Substitutions in a minibinder against a MoaD-related C-terminal domain-containing protein

The target was the molybdopterin cofactor biosynthesis MoaD-related C-terminal domain-containing protein from unclassified Chloroflexota.

Target sequence: MFQHIYELRSMPLWLLQIYLEEVNGILQENGWYIGPGWRAKIEKMNDFHIGSLSVGQVRLEWWGDEVANKEILPKLEQKMIRAGG

Starting binder sequence: QNAREFVNLVEITFINLAPMVIEALRTGREDGIEEAREFLERLLSAIAEHDPDKAEEIRRLADRFFGDPTRDNQDALLQAVQEFKDEFLAANQ

All structures and binding outcomes described here were computed, and none was measured in the laboratory.

1. The first mutant carried the substitution E23H in helix 1 of the binder. Its predicted binding was essentially unchanged, and the starting design was kept as the working design. Glu23 had packed on target Leu15 while lying close to target Glu22, a like charge. His23 packed on target Leu15 and Ile18. Easing the charge clash probably counted for little at this position.

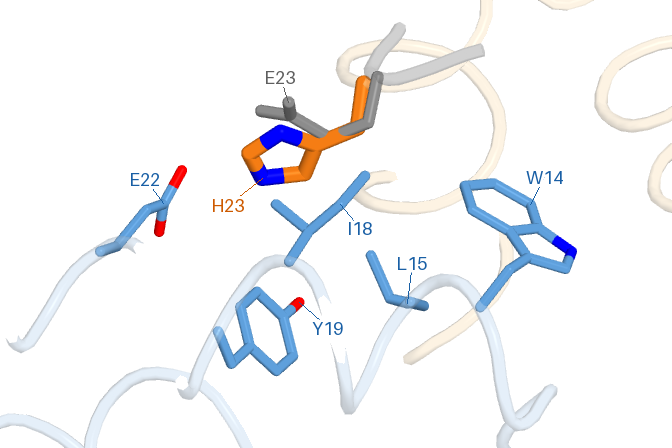
Close-up of E23H with target residues Trp14, Leu15, Ile18, Tyr19 and Glu22; the old side chain is gray, the new one orange and the target's residues blue. Each close-up shows one of several predicted models, with close polar atoms joined by dashes; a bond that most other predictions lack is treated as absent in the text.

2. The next mutant had L9K, also in helix 1. It was far less likely to bind, by the model, and Leu9 was retained. Leu9 had packed on target Arg9, Phe48, Ile50, Leu53 and Val55, a largely hydrophobic patch. With Lys9, the model could not place the binder on the target with any confidence. A charged side chain was probably costly to bury there, and target Arg9 added a like charge nearby.

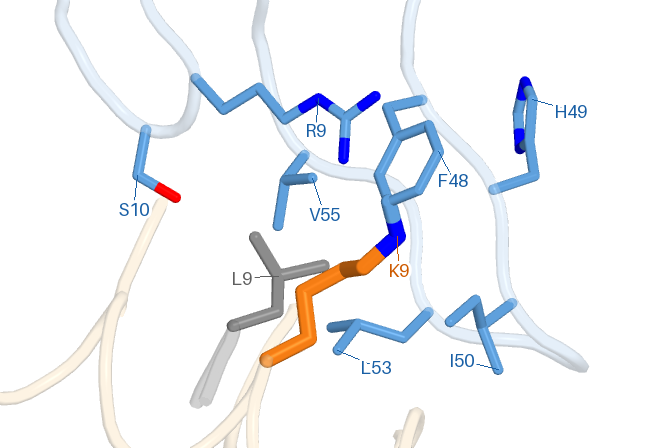
Close-up of L9K with target residues Arg9, Ser10, Phe48, His49, Ile50, Leu53 and Val55.

3. Two helix 1 substitutions were made together, I12W and A18V. Predicted binding was stronger, and both entered the working design. Ile12 had only grazed target Ser10, whereas Trp12 packed on target Arg9 and Ile81 and hydrogen-bonded to the backbone of Arg9. Residue 18 had no steady target contact before or after. The larger aromatic side chain may explain the gain, but the two changes were not tested separately.

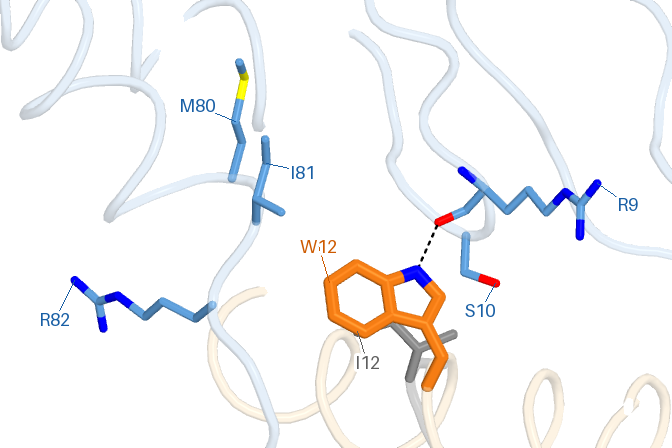
Close-up of I12W with target residues Arg9, Ser10, Met80, Ile81 and Arg82.

4. I15G removed a whole side chain from helix 1. The model predicted no real change in binding, and Ile15 stayed in the working design. Ile15 had packed on target Gly84, and Gly15 made only a marginal contact with the same residue. The lost contact was with a glycine, which has no side chain to pack against, so it was probably worth little.

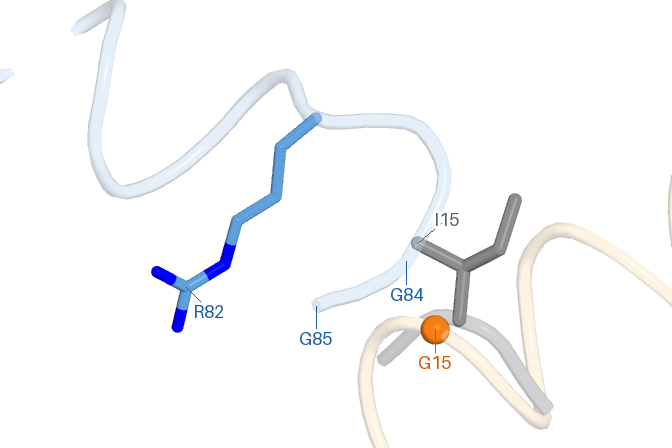
Close-up of I15G with target residues Arg82, Gly84 and Gly85.

5. R42H was made in helix 2. Predicted binding was level with that of the working design, which was left unaltered. Arg42 had formed a salt bridge with target Asp47 and a hydrogen bond to the backbone of target Ser54. His42 kept neither and only brushed target Leu53 and Ser54. These polar contacts were apparently dispensable, perhaps because they were exposed to water.

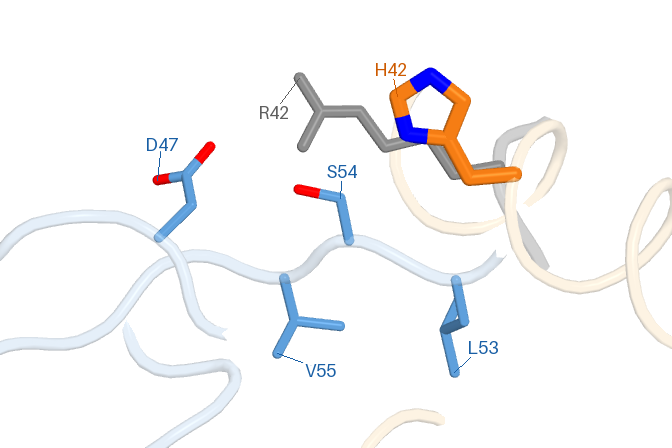
Close-up of R42H with target residues Asp47, Leu53, Ser54 and Val55.

6. L9I returned to the hydrophobic patch under helix 1. This mutant was less likely to bind, by the model, and Leu9 was kept. Leu9 had packed on target Arg9, Phe48, Leu53 and Val55. Ile9 gained target Ile50 but lost Leu53. The two side chains are equally greasy and equal in size, so the difference probably lay in shape: isoleucine branches closer to the backbone.

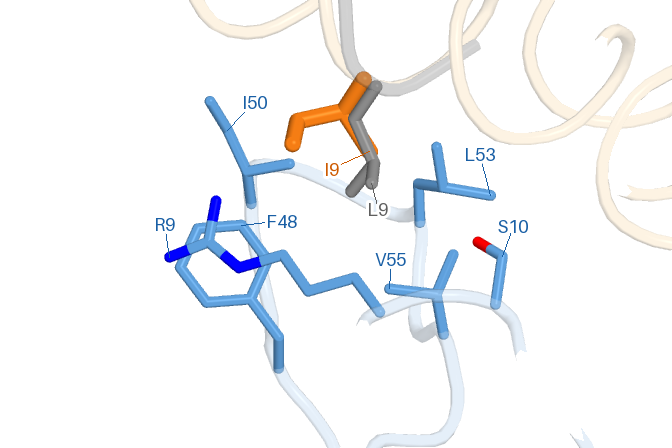
Close-up of L9I with target residues Arg9, Ser10, Phe48, Ile50, Leu53 and Val55.

7. The next mutant combined N2F, near the start of helix 1, with E49N in helix 2. Together they left predicted binding about where it was, and neither was adopted. Phe2, like Asn2, only skimmed target Ile50, so its added aromatic bulk found little to pack on. Asn49 preserved the hydrogen bond that Glu49 had made to target Ser52.

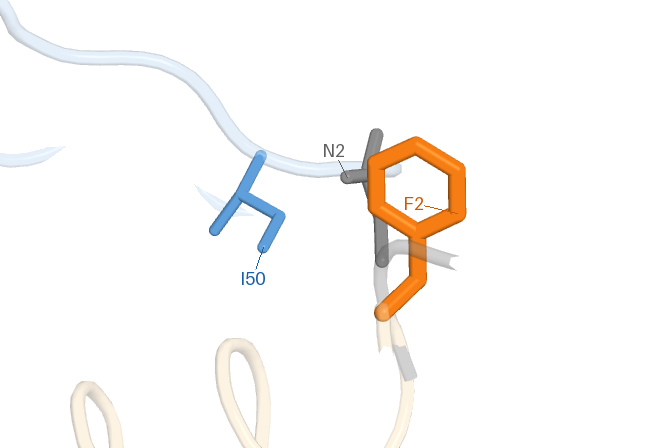
Close-up of N2F with target residue Ile50.

8. E5F placed an aromatic residue near the start of helix 1. Predicted binding was weaker, and Glu5 remained in the working design. Both Glu5 and Phe5 packed on target Ile50, so the listed contacts do not account for the loss. One possibility is that the charge of Glu5 was useful close to the positively charged target Arg9.

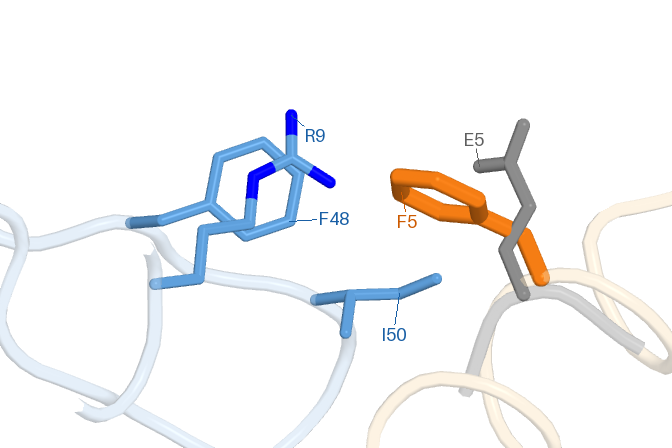
Close-up of E5F with target residues Arg9, Phe48 and Ile50.

9. E49L exchanged a charged side chain in helix 2 for a hydrophobic one. The prediction barely moved, and Glu49 was retained. Leu49 lost the hydrogen bond to target Ser52 and touched that residue only lightly. Elsewhere, binder Glu5 gained a salt bridge with target Arg9, and binder Pro19 packed on target Leu15. These gains may have offset the lost hydrogen bond.

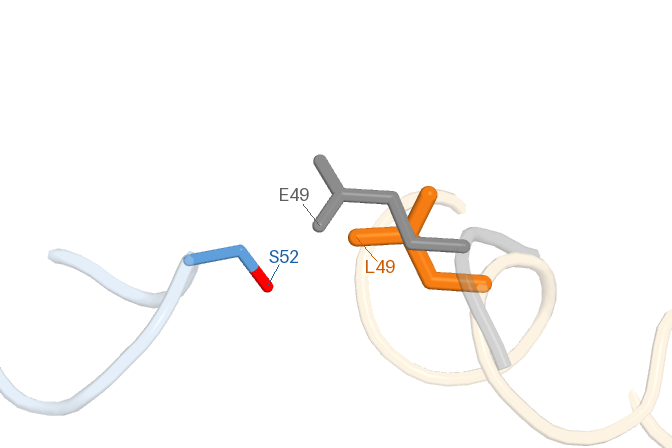
Close-up of E49L with target residue Ser52.

10. M20L was a conservative change in the middle of helix 1. Even so, predicted binding was far weaker, and Met20 was kept. Both side chains packed on target Pro12 and Trp14, and the mutant even gained a contact between binder Pro19 and target Arg82. The contacts therefore leave the large loss unexplained. Methionine is longer and more flexible than leucine, which may have mattered against these two residues.

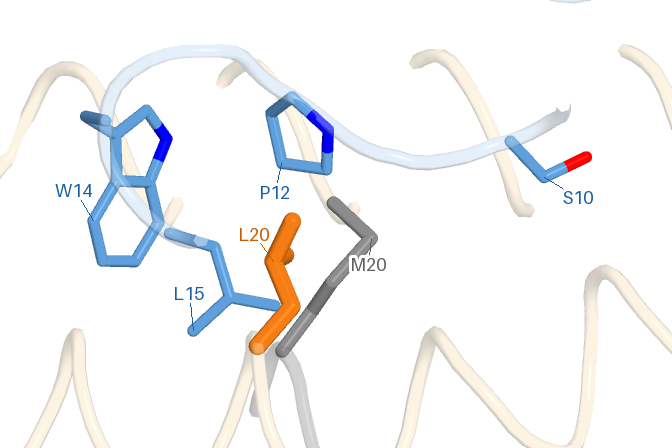
Close-up of M20L with target residues Ser10, Pro12, Trp14 and Leu15.

11. W12E replaced the tryptophan introduced earlier in helix 1. The mutant was less likely to bind, by the model, and Trp12 stayed. Glu12 formed a salt bridge with target Arg9 and still packed on it, but the contact with target Ile81 and the hydrogen bond to the Arg9 backbone disappeared. Binder Glu5 also lost its packing on target Ile50. The new charge pairing probably did not repay the lost aromatic surface.

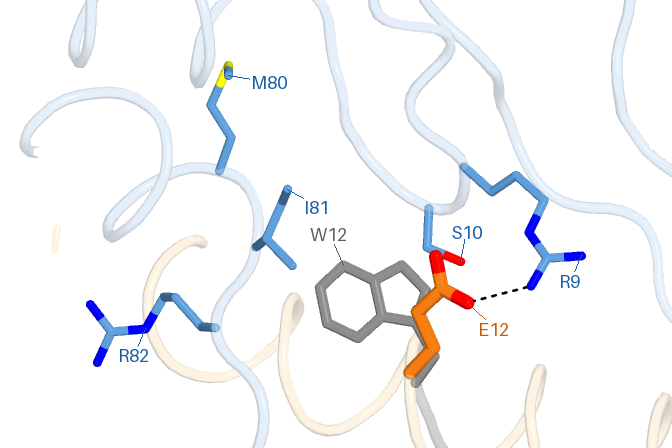
Close-up of W12E with target residues Arg9, Ser10, Met80, Ile81 and Arg82.

12. E35D shortened an acidic side chain in helix 2. Predicted binding was stronger, and Asp35 joined the working design. Glu35 had packed on target Pro12 and hydrogen-bonded to target Trp14; Asp35 kept only the hydrogen bond. Binder Phe39 now packed on target Val55, and binder Arg42 hydrogen-bonded to target Ser54. The shorter acid may have let helix 2 settle slightly better.

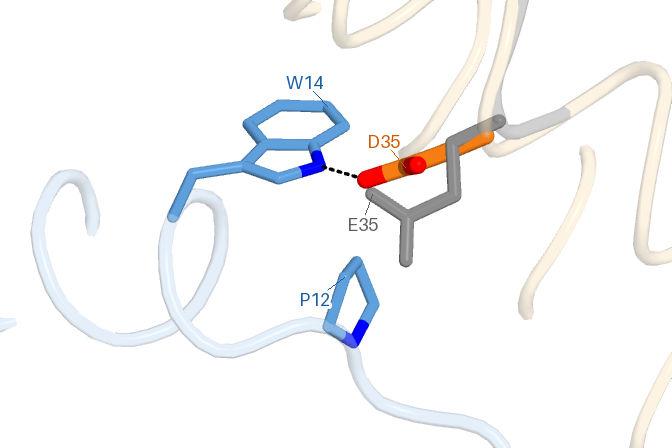
Close-up of E35D with target residues Pro12 and Trp14.

13. E23A trimmed the side chain at position 23 in helix 1. It made no appreciable difference to predicted binding, and Glu23 was retained. Glu23 had packed on target Leu15 near the like-charged target Glu22. Ala23 escaped that repulsion but only lightly touched target Trp14 and Leu15. The relief and the lost packing may have cancelled out.

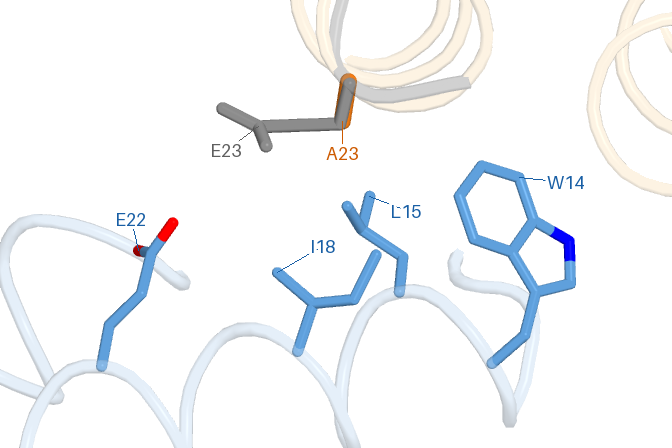
Close-up of E23A with target residues Trp14, Leu15, Ile18 and Glu22.

14. W12N put a small polar residue at position 12 of helix 1. Predicted binding was weaker, and Trp12 was again kept. Trp12 had packed on target Arg9, Ile81, Gly84 and Gly85 and hydrogen-bonded to the Arg9 backbone. Asn12 merely touched the two glycines, and binder Asn16 lost its hydrogen bond to the backbone of target Ser10. Asparagine was probably too small to replace the aromatic packing.

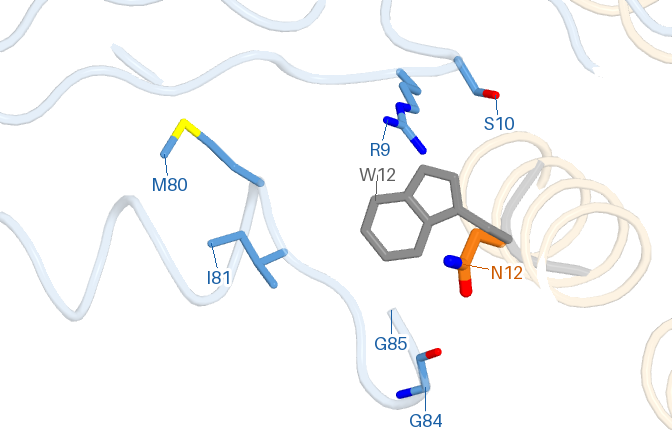
Close-up of W12N with target residues Arg9, Ser10, Met80, Ile81, Gly84 and Gly85.

15. L9N tested an uncharged polar residue at position 9. The mutant was far less likely to bind, by the model, so Leu9 was retained. Asn9 packed only on target Phe48 and Ile50, losing Arg9, Leu53 and Val55. Binder Trp12 and Asn16 lost their backbone hydrogen bonds to target Arg9 and Ser10, although several packing contacts appeared nearby. A polar side chain probably suited this greasy patch poorly.

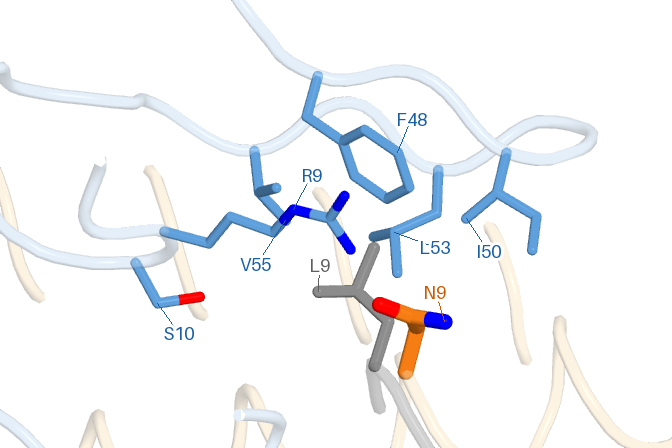
Close-up of L9N with target residues Arg9, Ser10, Phe48, Ile50, Leu53 and Val55.

16. A46S added a hydroxyl group in helix 2. Predicted binding was much the same, and Ala46 remained. Both residues packed on target Leu53, and Ser46 also hydrogen-bonded to target Ser52. The extra hydrogen bond probably brought little net benefit, since polar groups must give up water to form one.

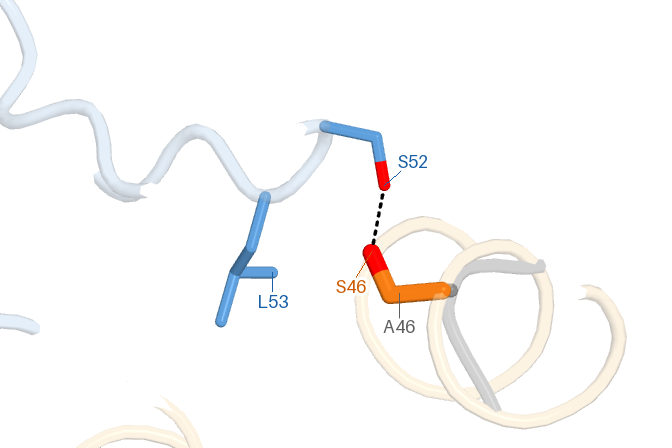
Close-up of A46S with target residues Ser52 and Leu53.

17. T13S removed one methyl group from helix 1. Predicted binding was stronger, and Ser13 entered the working design. Thr13 had both packed on and hydrogen-bonded to target Ser10; Ser13 kept the hydrogen bond alone. Binder Arg42 lost its salt bridge with target Asp47 and its hydrogen bond to target Ser54. The contacts thus do not explain the gain, though the smaller side chain may have relieved crowding.

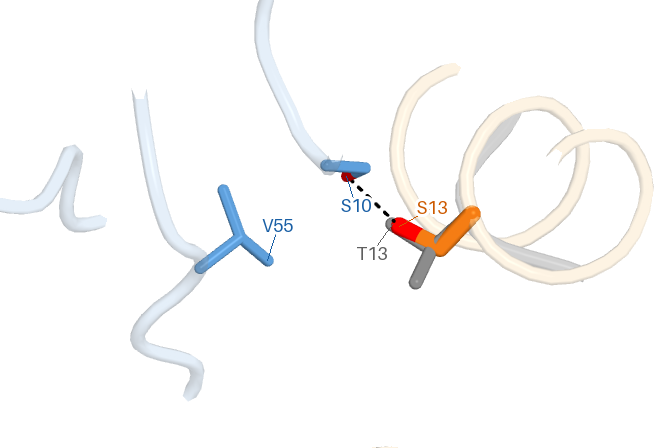
Close-up of T13S with target residues Ser10 and Val55.

18. E5D in helix 1 was paired with K54A in helix 3. The pair left predicted binding nearly unchanged, and neither was carried forward. Asp5 grazed target Ile50 just as Glu5 had, and residue 54 had no steady target contact in either form. The acidic charge at position 5 was preserved, which may be why little changed.

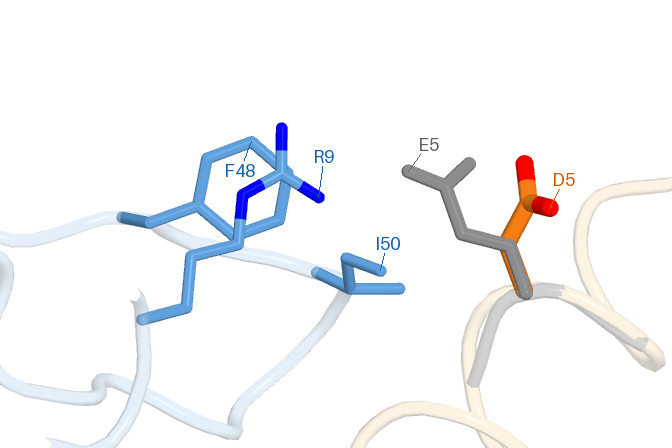
Close-up of E5D with target residues Arg9, Phe48 and Ile50.

19. L9W introduced a large aromatic side chain at position 9. Predicted binding was far weaker, and Leu9 was kept. Trp9 still packed on target Arg9, Phe48 and Ile50 but lost Leu53 and Val55. Binder Trp12 lost its hydrogen bond to the Arg9 backbone and its packing on target Ile81. Tryptophan was probably too bulky for this site.

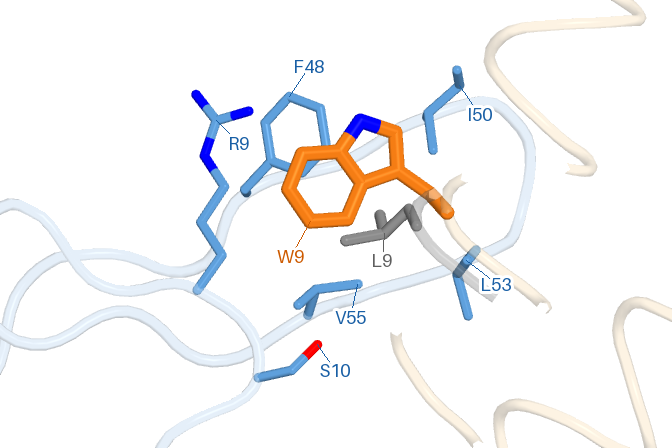
Close-up of L9W with target residues Arg9, Ser10, Phe48, Ile50, Leu53 and Val55.

The best design overall was the T13S mutant, which carried I12W, A18V, E35D and T13S. Its predicted binding was far stronger than that of the starting design, and its modelled interface was confident.

Final binder sequence: QNAREFVNLVEWSFINLVPMVIEALRTGREDGIEDAREFLERLLSAIAEHDPDKAEEIRRLADRFFGDPTRDNQDALLQAVQEFKDEFLAANQ

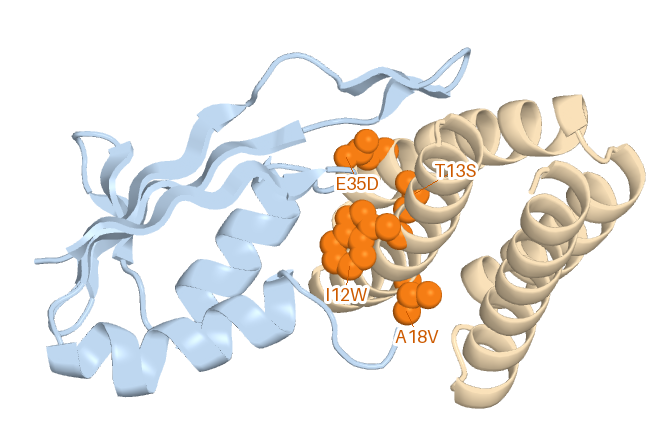
The whole final complex, with the target pale blue, the binder pale orange and the side chains that differ from the start shown as orange spheres.

What this target wants from a binder

The predictions favor a helix 1 that presents leucine at position 9 to target Arg9, Phe48, Ile50, Leu53 and Val55. Charged, polar, bulkier and differently branched replacements all did worse there. Position 12 favors tryptophan against target Arg9 and Ile81: glutamate and asparagine were both poorer, although the original gain came together with A18V. Methionine is favored at position 20, against target Pro12 and Trp14, for reasons the contacts do not settle.

Small trims helped at two polar positions. Serine at 13 and aspartate at 35 kept their hydrogen bonds to target Ser10 and Trp14. At position 5, phenylalanine is best avoided, while aspartate was tolerated alongside K54A.

Positions 15, 23, 42, 46 and 49 accepted the changes tried without clear gain or loss, so they seem less decisive. Extra hydrogen bonds or salt bridges did not reliably improve the predictions. What they favor most is a well-fitted hydrophobic core on helix 1, with compact polar residues beside it.